Nanobody side chains against a fish toxin-like domain

A phenylalanine on one of the target's loops is the most distinctive residue of this site, an aromatic ring beside a stretch of strand rich in isoleucine and valine. The target is a snake toxin/toxin-like domain-containing protein from Elopomorpha, possibly just one domain of it, and the binder is a nanobody. Every structure here is predicted, and the effect of each change is computed rather than measured.

Target sequence: MGSFTLTLSVLVISCYVAQALKCYHCPFNTTCDPPEVMECGYLETWCIRIAIHSMNVGGTIQRCAKEAECSGEKHLPQLVEKHCCDTDLCN

Starting nanobody: QVQLVESGGGLVQAGGSLRLSCAASGSTSSIYVEGWYRQAPGKQRELVAAIFIGGNIYYADSVKGRFTLSRDNAKNTVYLQMNSLKPEDTAVYYCNVFSFSPYWGQGTQVTVSS

The two are predicted to dock like this:
């Protein structure tokens, strides 16, 4: 009797507590070794890594991202590569 | 969405100067790189100068010391000051903003006569 009620309550709680995507977080021009882990917000269903290159300036940006940030062209010639992925800590 | 409008191109004699402007409008959050590319006929578009989030500036070796990139935040405008111009600087100059995708202006012709 009580065991079934407890089990049902746990299942209902589990159904409403969806686990957010987790991504590495590192702002540009910051030493991140290791990068921080960030829990993504609502509608942030992607991790993003933006690599910025030049002979004298370079770096990466890692964070949570929305769908619109991950669609479209992924590079800027000689300068930028963008990569999106949708599993925990994939960036 | 970001829209970019270039101005300031034209015809100039070697040794002269031009100032290119790139006015940005629209949603500009999370801009990582702003700058200028150029493309001469029959060549690939090449990077000229860029300013990165955080303030660092890159110049191509061929323009270093002659070109200066600057930003007016109040006008949301990036400038390319081009001094000591050479015939090999002749190209269409494109301003660019990279946020989540690259956004390009329409291009402005720069012609340097010898």
């Amino acid at each position: 009797m009580g065991s079934f009620t407890l089990t049902l309550s746990v299942l209902v709680i589990s159904c409403y507590v969806a686990q957010a995507l987790k991504c590495y977080h590192c702002p540009f021009n910051t030493t991140c070794d290791p990068p921080e882990v960030m829990e993504c917000g609502y509608l942030e269903t992607w991790c993003i890594r933006i690599a910025i290159h030049s002979m004298n300036v370079g770096g990466t940006i890692q964070r949570c991202a929305k769908e619109a940030e991950c669609s479209g062209e992924k590079h800027l010639p000689q300068l930028v590569e963008k990569h999106c992925c949708d599993t925990d800590l994939c960036n | 969405q970001v829209q970019l409008v270039e101005s300031g191109g034209g015809l100039v004699q070697a040794g002269g100067s031009l100032r290119l402007s790139c006015a940005a409008s629209g949603s500009t959050s999370s801009i990582y790189v702003e700058g200028w590319y150029r493309q001469a006929p029959g060549k690939q578009r090449e990077l000229v100068a860029a300013i990165f989030i955080g303030g660092n500036i890159y110049y191509a070796d061929s323009v270093k010391g002659r070109f200066t990139l600057s930003r007016d935040n109040a006008k949301n405008t990036v400038y390319l000051q081009m001094n000591s111009l050479k015939p090999e600087d002749t190209a269409v100059y494109y301003c660019n903003v990279f946020s989540f995708s690259p956004y390009w202006g329409q291009g402005t012709q720069v012609t340097v006569s010898s």

Numbering runs sequentially along each chain, with no antibody scheme. That phenylalanine is the target's F28. In the starting model, the binder's CDR2 lies against it and the target's I52 and V57, while CDR1 reaches the target's I50, I61 and R63. CDR3 and the framework meet the target's loop around L76 and P77.

Round 1 tries I53L+F98L, which underperforms the starting design in silico. The binder's I53 in CDR2 rests on the target's F28, and F98 in CDR3 sits among the target's I50, L76, V80 and K82. Leucine may be too small to replace that ring, but the variant has no reliable pose and the changes cannot be separated. Both are dropped.

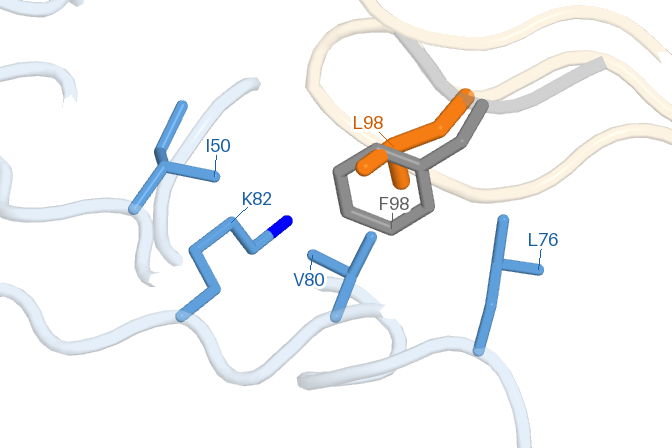
F98L near the target's I50, L76, V80 and K82, with the old side chain gray, the new one orange and target residues blue. Throughout, dashed lines are the polar contacts of just the one model drawn; the text goes by what most predictions agree on, which may be fewer bonds.

Round 2, Y58I+S101N, outperforms the start in silico and becomes the best design so far. In CDR2, position 58 leaves the target's S54 and M55 and packs against its L79. In CDR3, serine 101 only grazes the target, whereas the longer asparagine hydrogen bonds to the target's A68 backbone and K82. The amide's reach plausibly helps, though either change could be responsible.

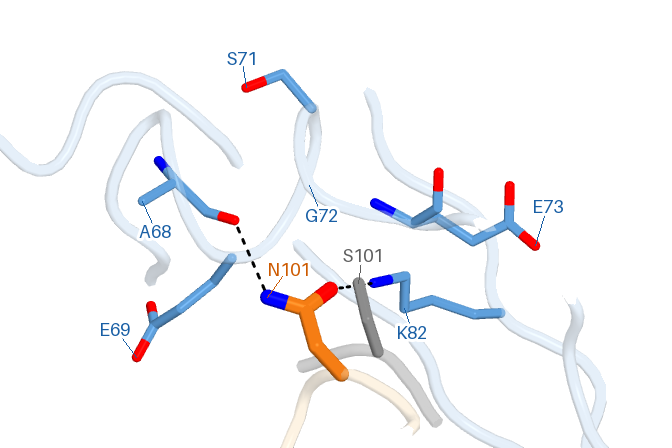
S101N with the target's A68, E69, S71, G72, E73 and K82.

With F52L in round 3, the design underperforms in silico. The CDR2 phenylalanine covers the target's I52, S54 and V57, and leucine keeps the hydrophobic pair but loses S54. The binder's Y32 also comes off the target's F28. A broad ring seems to cover this strand surface better, and F52 stays.

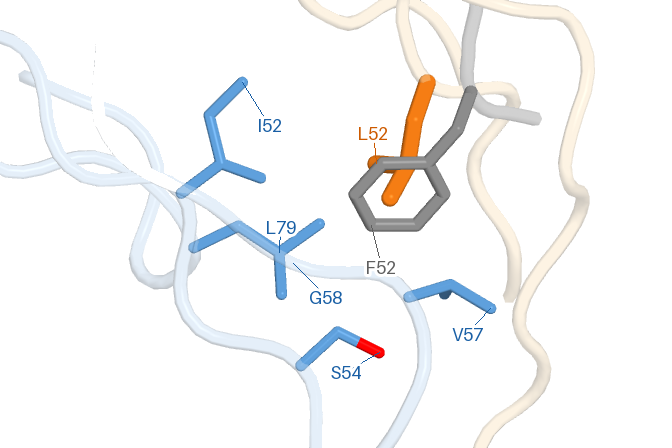
F52L beside the target's I52, S54, V57, G58 and L79.

Round 4 combines Y32R+V33A+P102A and underperforms by a wide margin in silico. In the best design so far, CDR1's Y32 lies on the target's F28, I52 and I61, V33 touches the target's I52, and CDR3's P102 meets the target's H75 and L76. Adding charge while trimming hydrophobic side chains probably suits these surfaces poorly, but no dependable pose emerges to show how. None is kept.

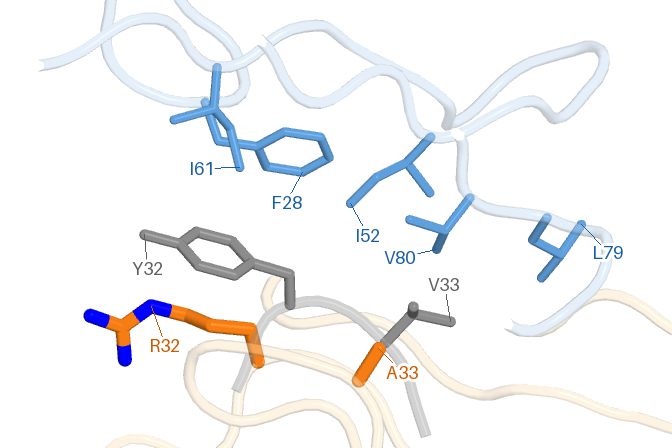
Y32R and V33A, laid onto the earlier pose, near the target's F28, I52, I61, L79 and V80.

Y32L+I53T, in round 5, comes out about level in silico. The binder's L32 holds on to the target's I61 but gives up F28 and I52, while T53 rests on the target's F28 as isoleucine does. The pair is tolerated despite the lost packing, but it is not carried forward.

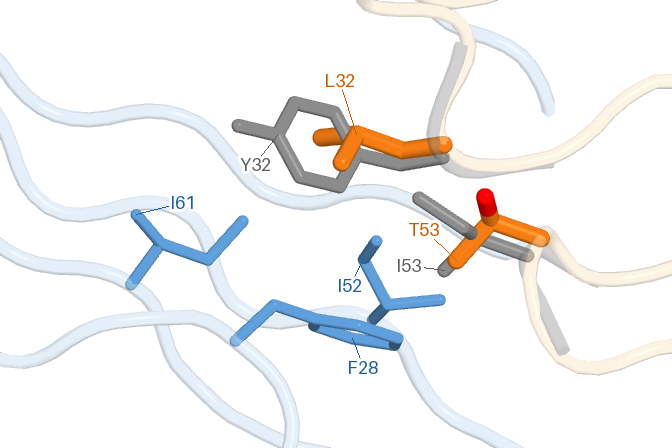
Y32L and I53T against the target's F28, I52 and I61.

Round 6 makes Y32T alone, and it underperforms in silico. The model cannot place this variant with confidence. Given that leucine is tolerated in round 5, my reading is that position 32 needs enough hydrophobic length to reach the target's I61, which short, polar threonine lacks. Tyrosine stays.

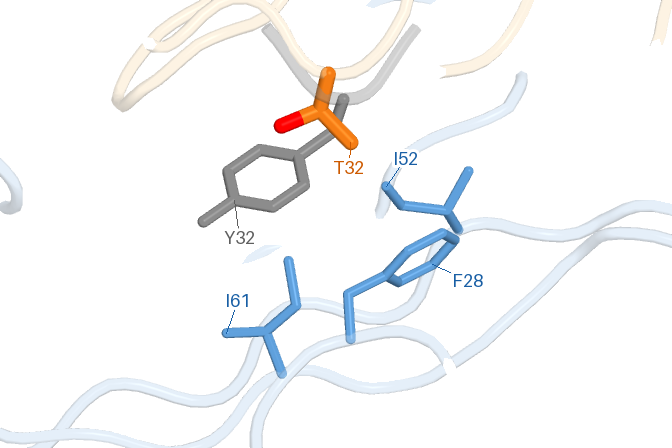
Y32T, laid onto the earlier pose, near the target's F28, I52 and I61.

Round 7 brings N56P+I58A+F100G, which strongly outperforms the best design so far in silico and replaces it. In CDR2, P56 keeps the contact with the target's V57, while A58 leaves the target's L79 and only brushes its S54. In CDR3, glycine gives up the ring's packing on the target's I50, R63 and E69 but retains the backbone hydrogen bond to K82.

Nearby, the binder's Y32 leaves the target's F28 and hydrogen bonds to R63, N101 switches its hydrogen bond from the target's K82 to K74, and P102 gains packing on that same K74. Removing the ring may let CDR3 settle differently, and proline may stiffen CDR2, but the gain belongs to the three changes together.

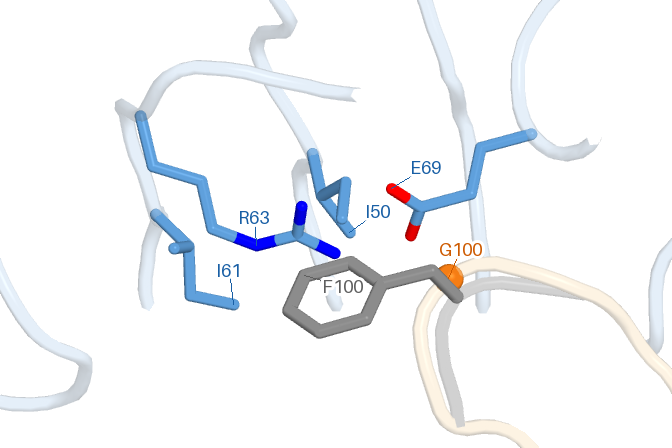
F100G with the target's I50, I61, R63 and E69.

S99A in round 8 makes no real difference in silico. Serine and alanine at this CDR3 position both only skim the target's R63 and E69, so the hydroxyl appears to contribute little. The serine remains.

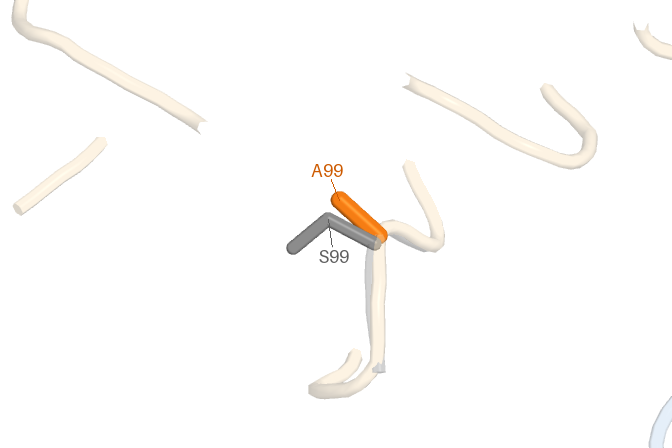
S99A, with no target residue close enough to be drawn.

Round 9, F52D+F98Y, underperforms badly in silico. The nanobody takes a different pose, in which D52 abandons the target's I52, S54, V57 and L79, lies against F28 and I61, and forms a salt bridge with R63. The binder's Y98 touches the target's L76 and V80, losing I50 and P77. The salt bridge apparently cannot make up for the original hydrophobic fit, though the damage cannot be assigned to one change. Both phenylalanines stay.

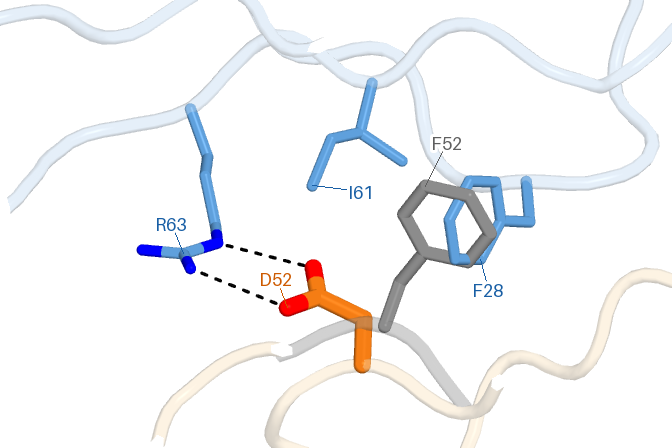
F52D near the target's F28, I61 and R63, with the old binder laid onto the new pose.

Round 10 applies F52L to the current background, where it again underperforms in silico and is dropped. Of the target's I52, S54, V57 and L79, leucine reaches only I52. The binder's framework picks up contacts with the target's P77 and Q78, but CDR3 loses its packing on P77. The same result in two backgrounds suggests that the ring's size and shape matter beyond simple hydrophobicity.

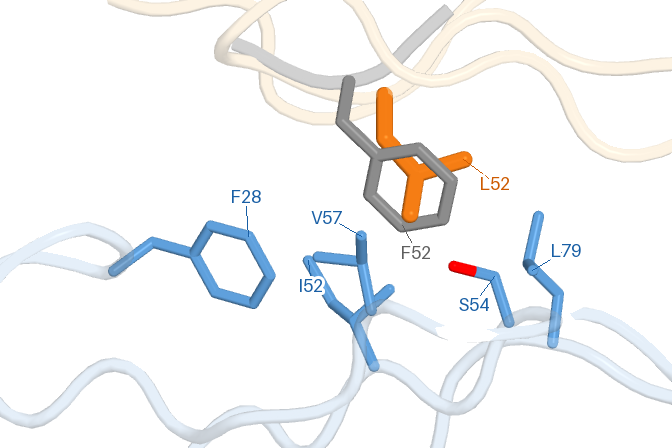
F52L among the target's F28, I52, S54, V57 and L79.

In round 11, F98E+N101R+P102K heavily underperforms in silico and is discarded. Glutamate replaces a ring that sits on the target's I50, P77 and V80. The positive side chains replace residues that touch the target's K74, itself positive. Burying an acid and pairing like charges are both likely costs, but there is no trustworthy pose to check them against.

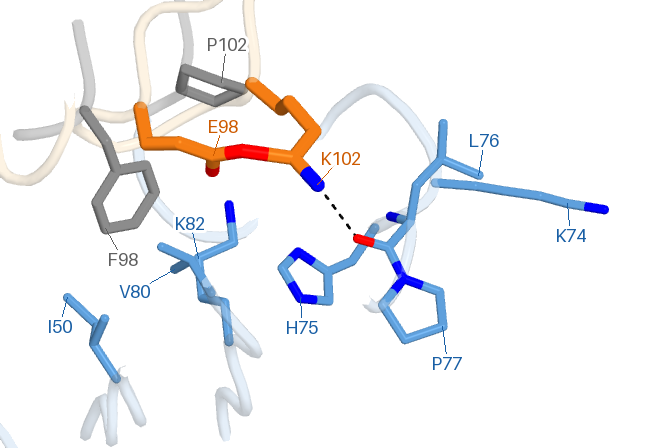
F98E and P102K with the target's I50, K74, H75, L76, P77, V80 and K82.

G100S, in round 12, underperforms in silico. Serine keeps the backbone hydrogen bond to the target's K82 and touches E69, but the binder's N101 loses its own packing on E69, and N96 and F98 come off the target's P77. Even a small side chain seems to disturb this arrangement of CDR3, so glycine is retained.

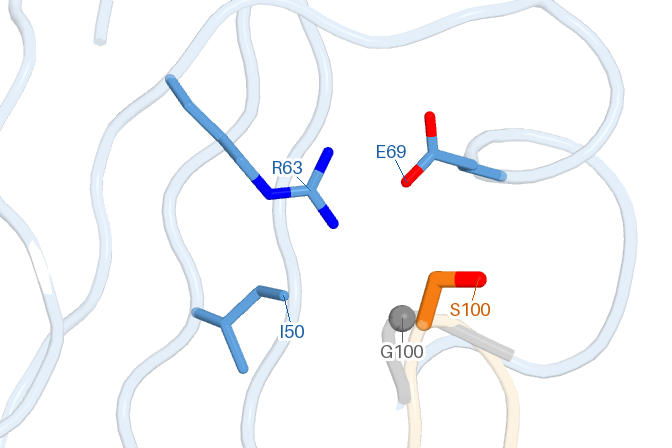
G100S near the target's I50, R63 and E69.

Round 13 pairs G100L+P102G, and the result underperforms severely in silico, with no convincing pose. Leucine adds bulk where the binder's backbone meets the target's K82, and glycine removes the proline ring from the target's K74, H75 and L76. Crowding, a floppier CDR3 or both could be at work. Neither change is kept.

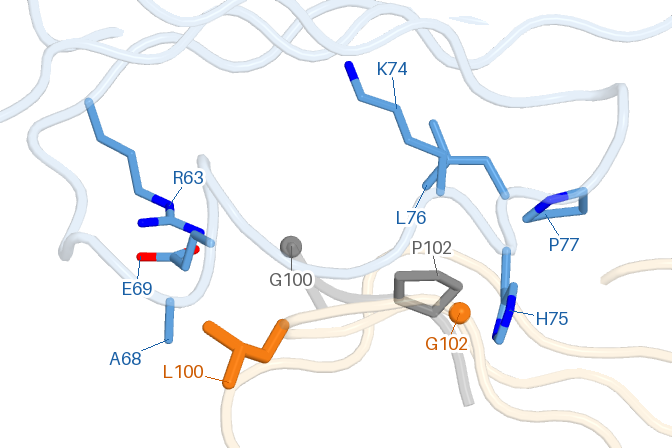
G100L and P102G with the target's R63, A68, E69 and K74 through P77.

A58Y+N101S in round 14 restores two starting residues and greatly underperforms the best design so far in silico. Tyrosine 58, like alanine, hardly meets the target's S54. Serine 101 loses the hydrogen bonds to the target's A68 backbone and K74, along with packing on E69, and the binder's P102 slips off K74. The contacts point toward the asparagine, consistent with round 2, although it is not tested alone. A58 and N101 stay.

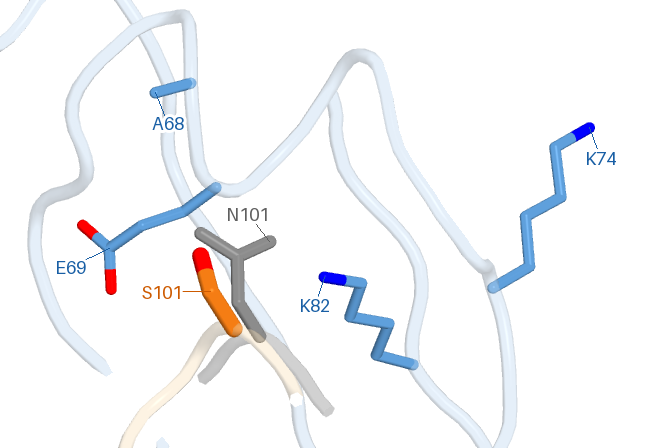
N101S beside the target's A68, E69, K74 and K82.

Round 15 introduces G54N, which outperforms in silico and becomes the best design so far. The CDR2 glycine has no consistent contact, whereas asparagine packs against the target's F28 and N29 and hydrogen bonds to N29. The binder's F52 trades the target's S54 for G58, and F98 gains the target's I52. This single change earns the credit, probably because its amide suits a loop offering both a ring and a polar partner.

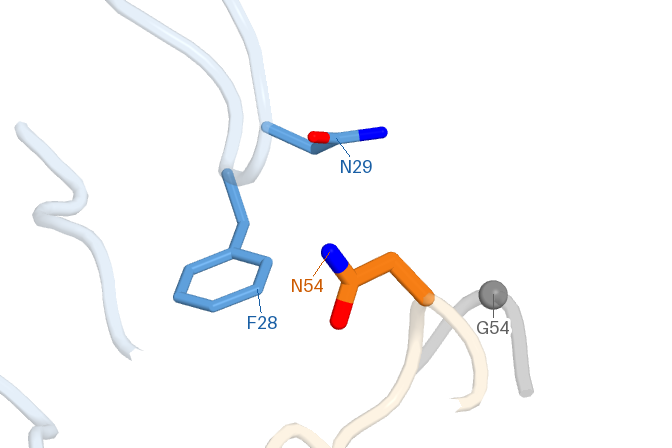
G54N against the target's F28 and N29.

With A50L+F98N, round 16 underperforms sharply in silico and yields no secure pose. The binder's A50 in CDR2 only just reaches the target's L79, and leucine there may crowd the interface. Asparagine puts a small polar group where F98 covers the target's I50, I52, P77 and V80. Both are rejected.

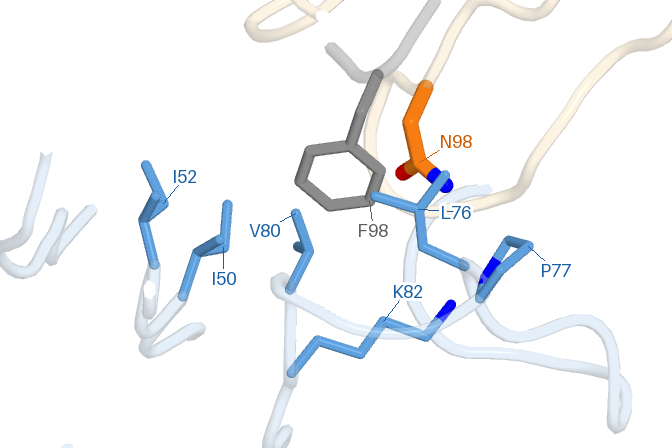
F98N among the target's I50, I52, L76, P77, V80 and K82.

The best design overall is the one from round 15, carrying G54N+N56P+Y58A+F100G+S101N. It far outperforms the start in silico and has a confidently predicted interface.

Final nanobody: QVQLVESGGGLVQAGGSLRLSCAASGSTSSIYVEGWYRQAPGKQRELVAAIFINGPIAYADSVKGRFTLSRDNAKNTVYLQMNSLKPEDTAVYYCNVFSGNPYWGQGTQVTVSS

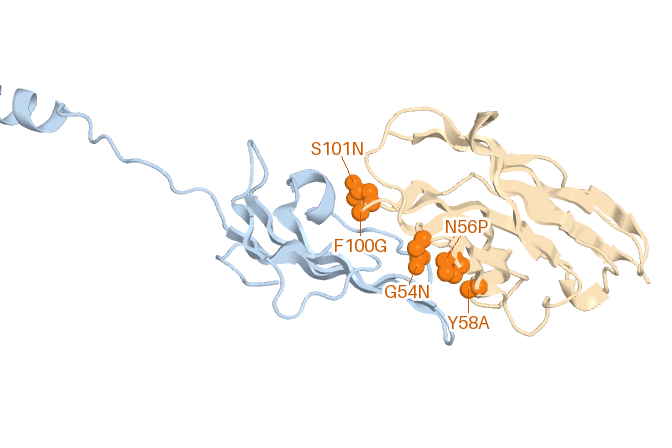
The final complex, target pale blue and binder pale orange, with side chains that differ from the start as orange spheres.

For this target, the predictions favor a hydrophobic center with neutral hydrogen bonding groups at its edges. The binder's F52 covers the target's F28, I52 and V57, and F98 covers its I50, I52, P77 and V80. Evidence for the first ring is direct, while the second is only ever replaced alongside other changes. Binder position 32 suits a large hydrophobic side chain, with tyrosine also reaching the target's R63. Asparagine is favored at binder position 54, facing the target's N29, and apparently at 101, facing its A68 and K74.

The models also favor glycine at binder position 100 and proline at 102, with the framework's Y37, L47 and W104 lying along the target's loop from H75 to L79. P56 and A58 come with the best design but are not tested individually, and position 99 accepts serine or alanine. The predictions argue against shrinking the central rings, putting charge on the hydrophobic surfaces, placing a short polar residue at 32, or adding a side chain back at 100.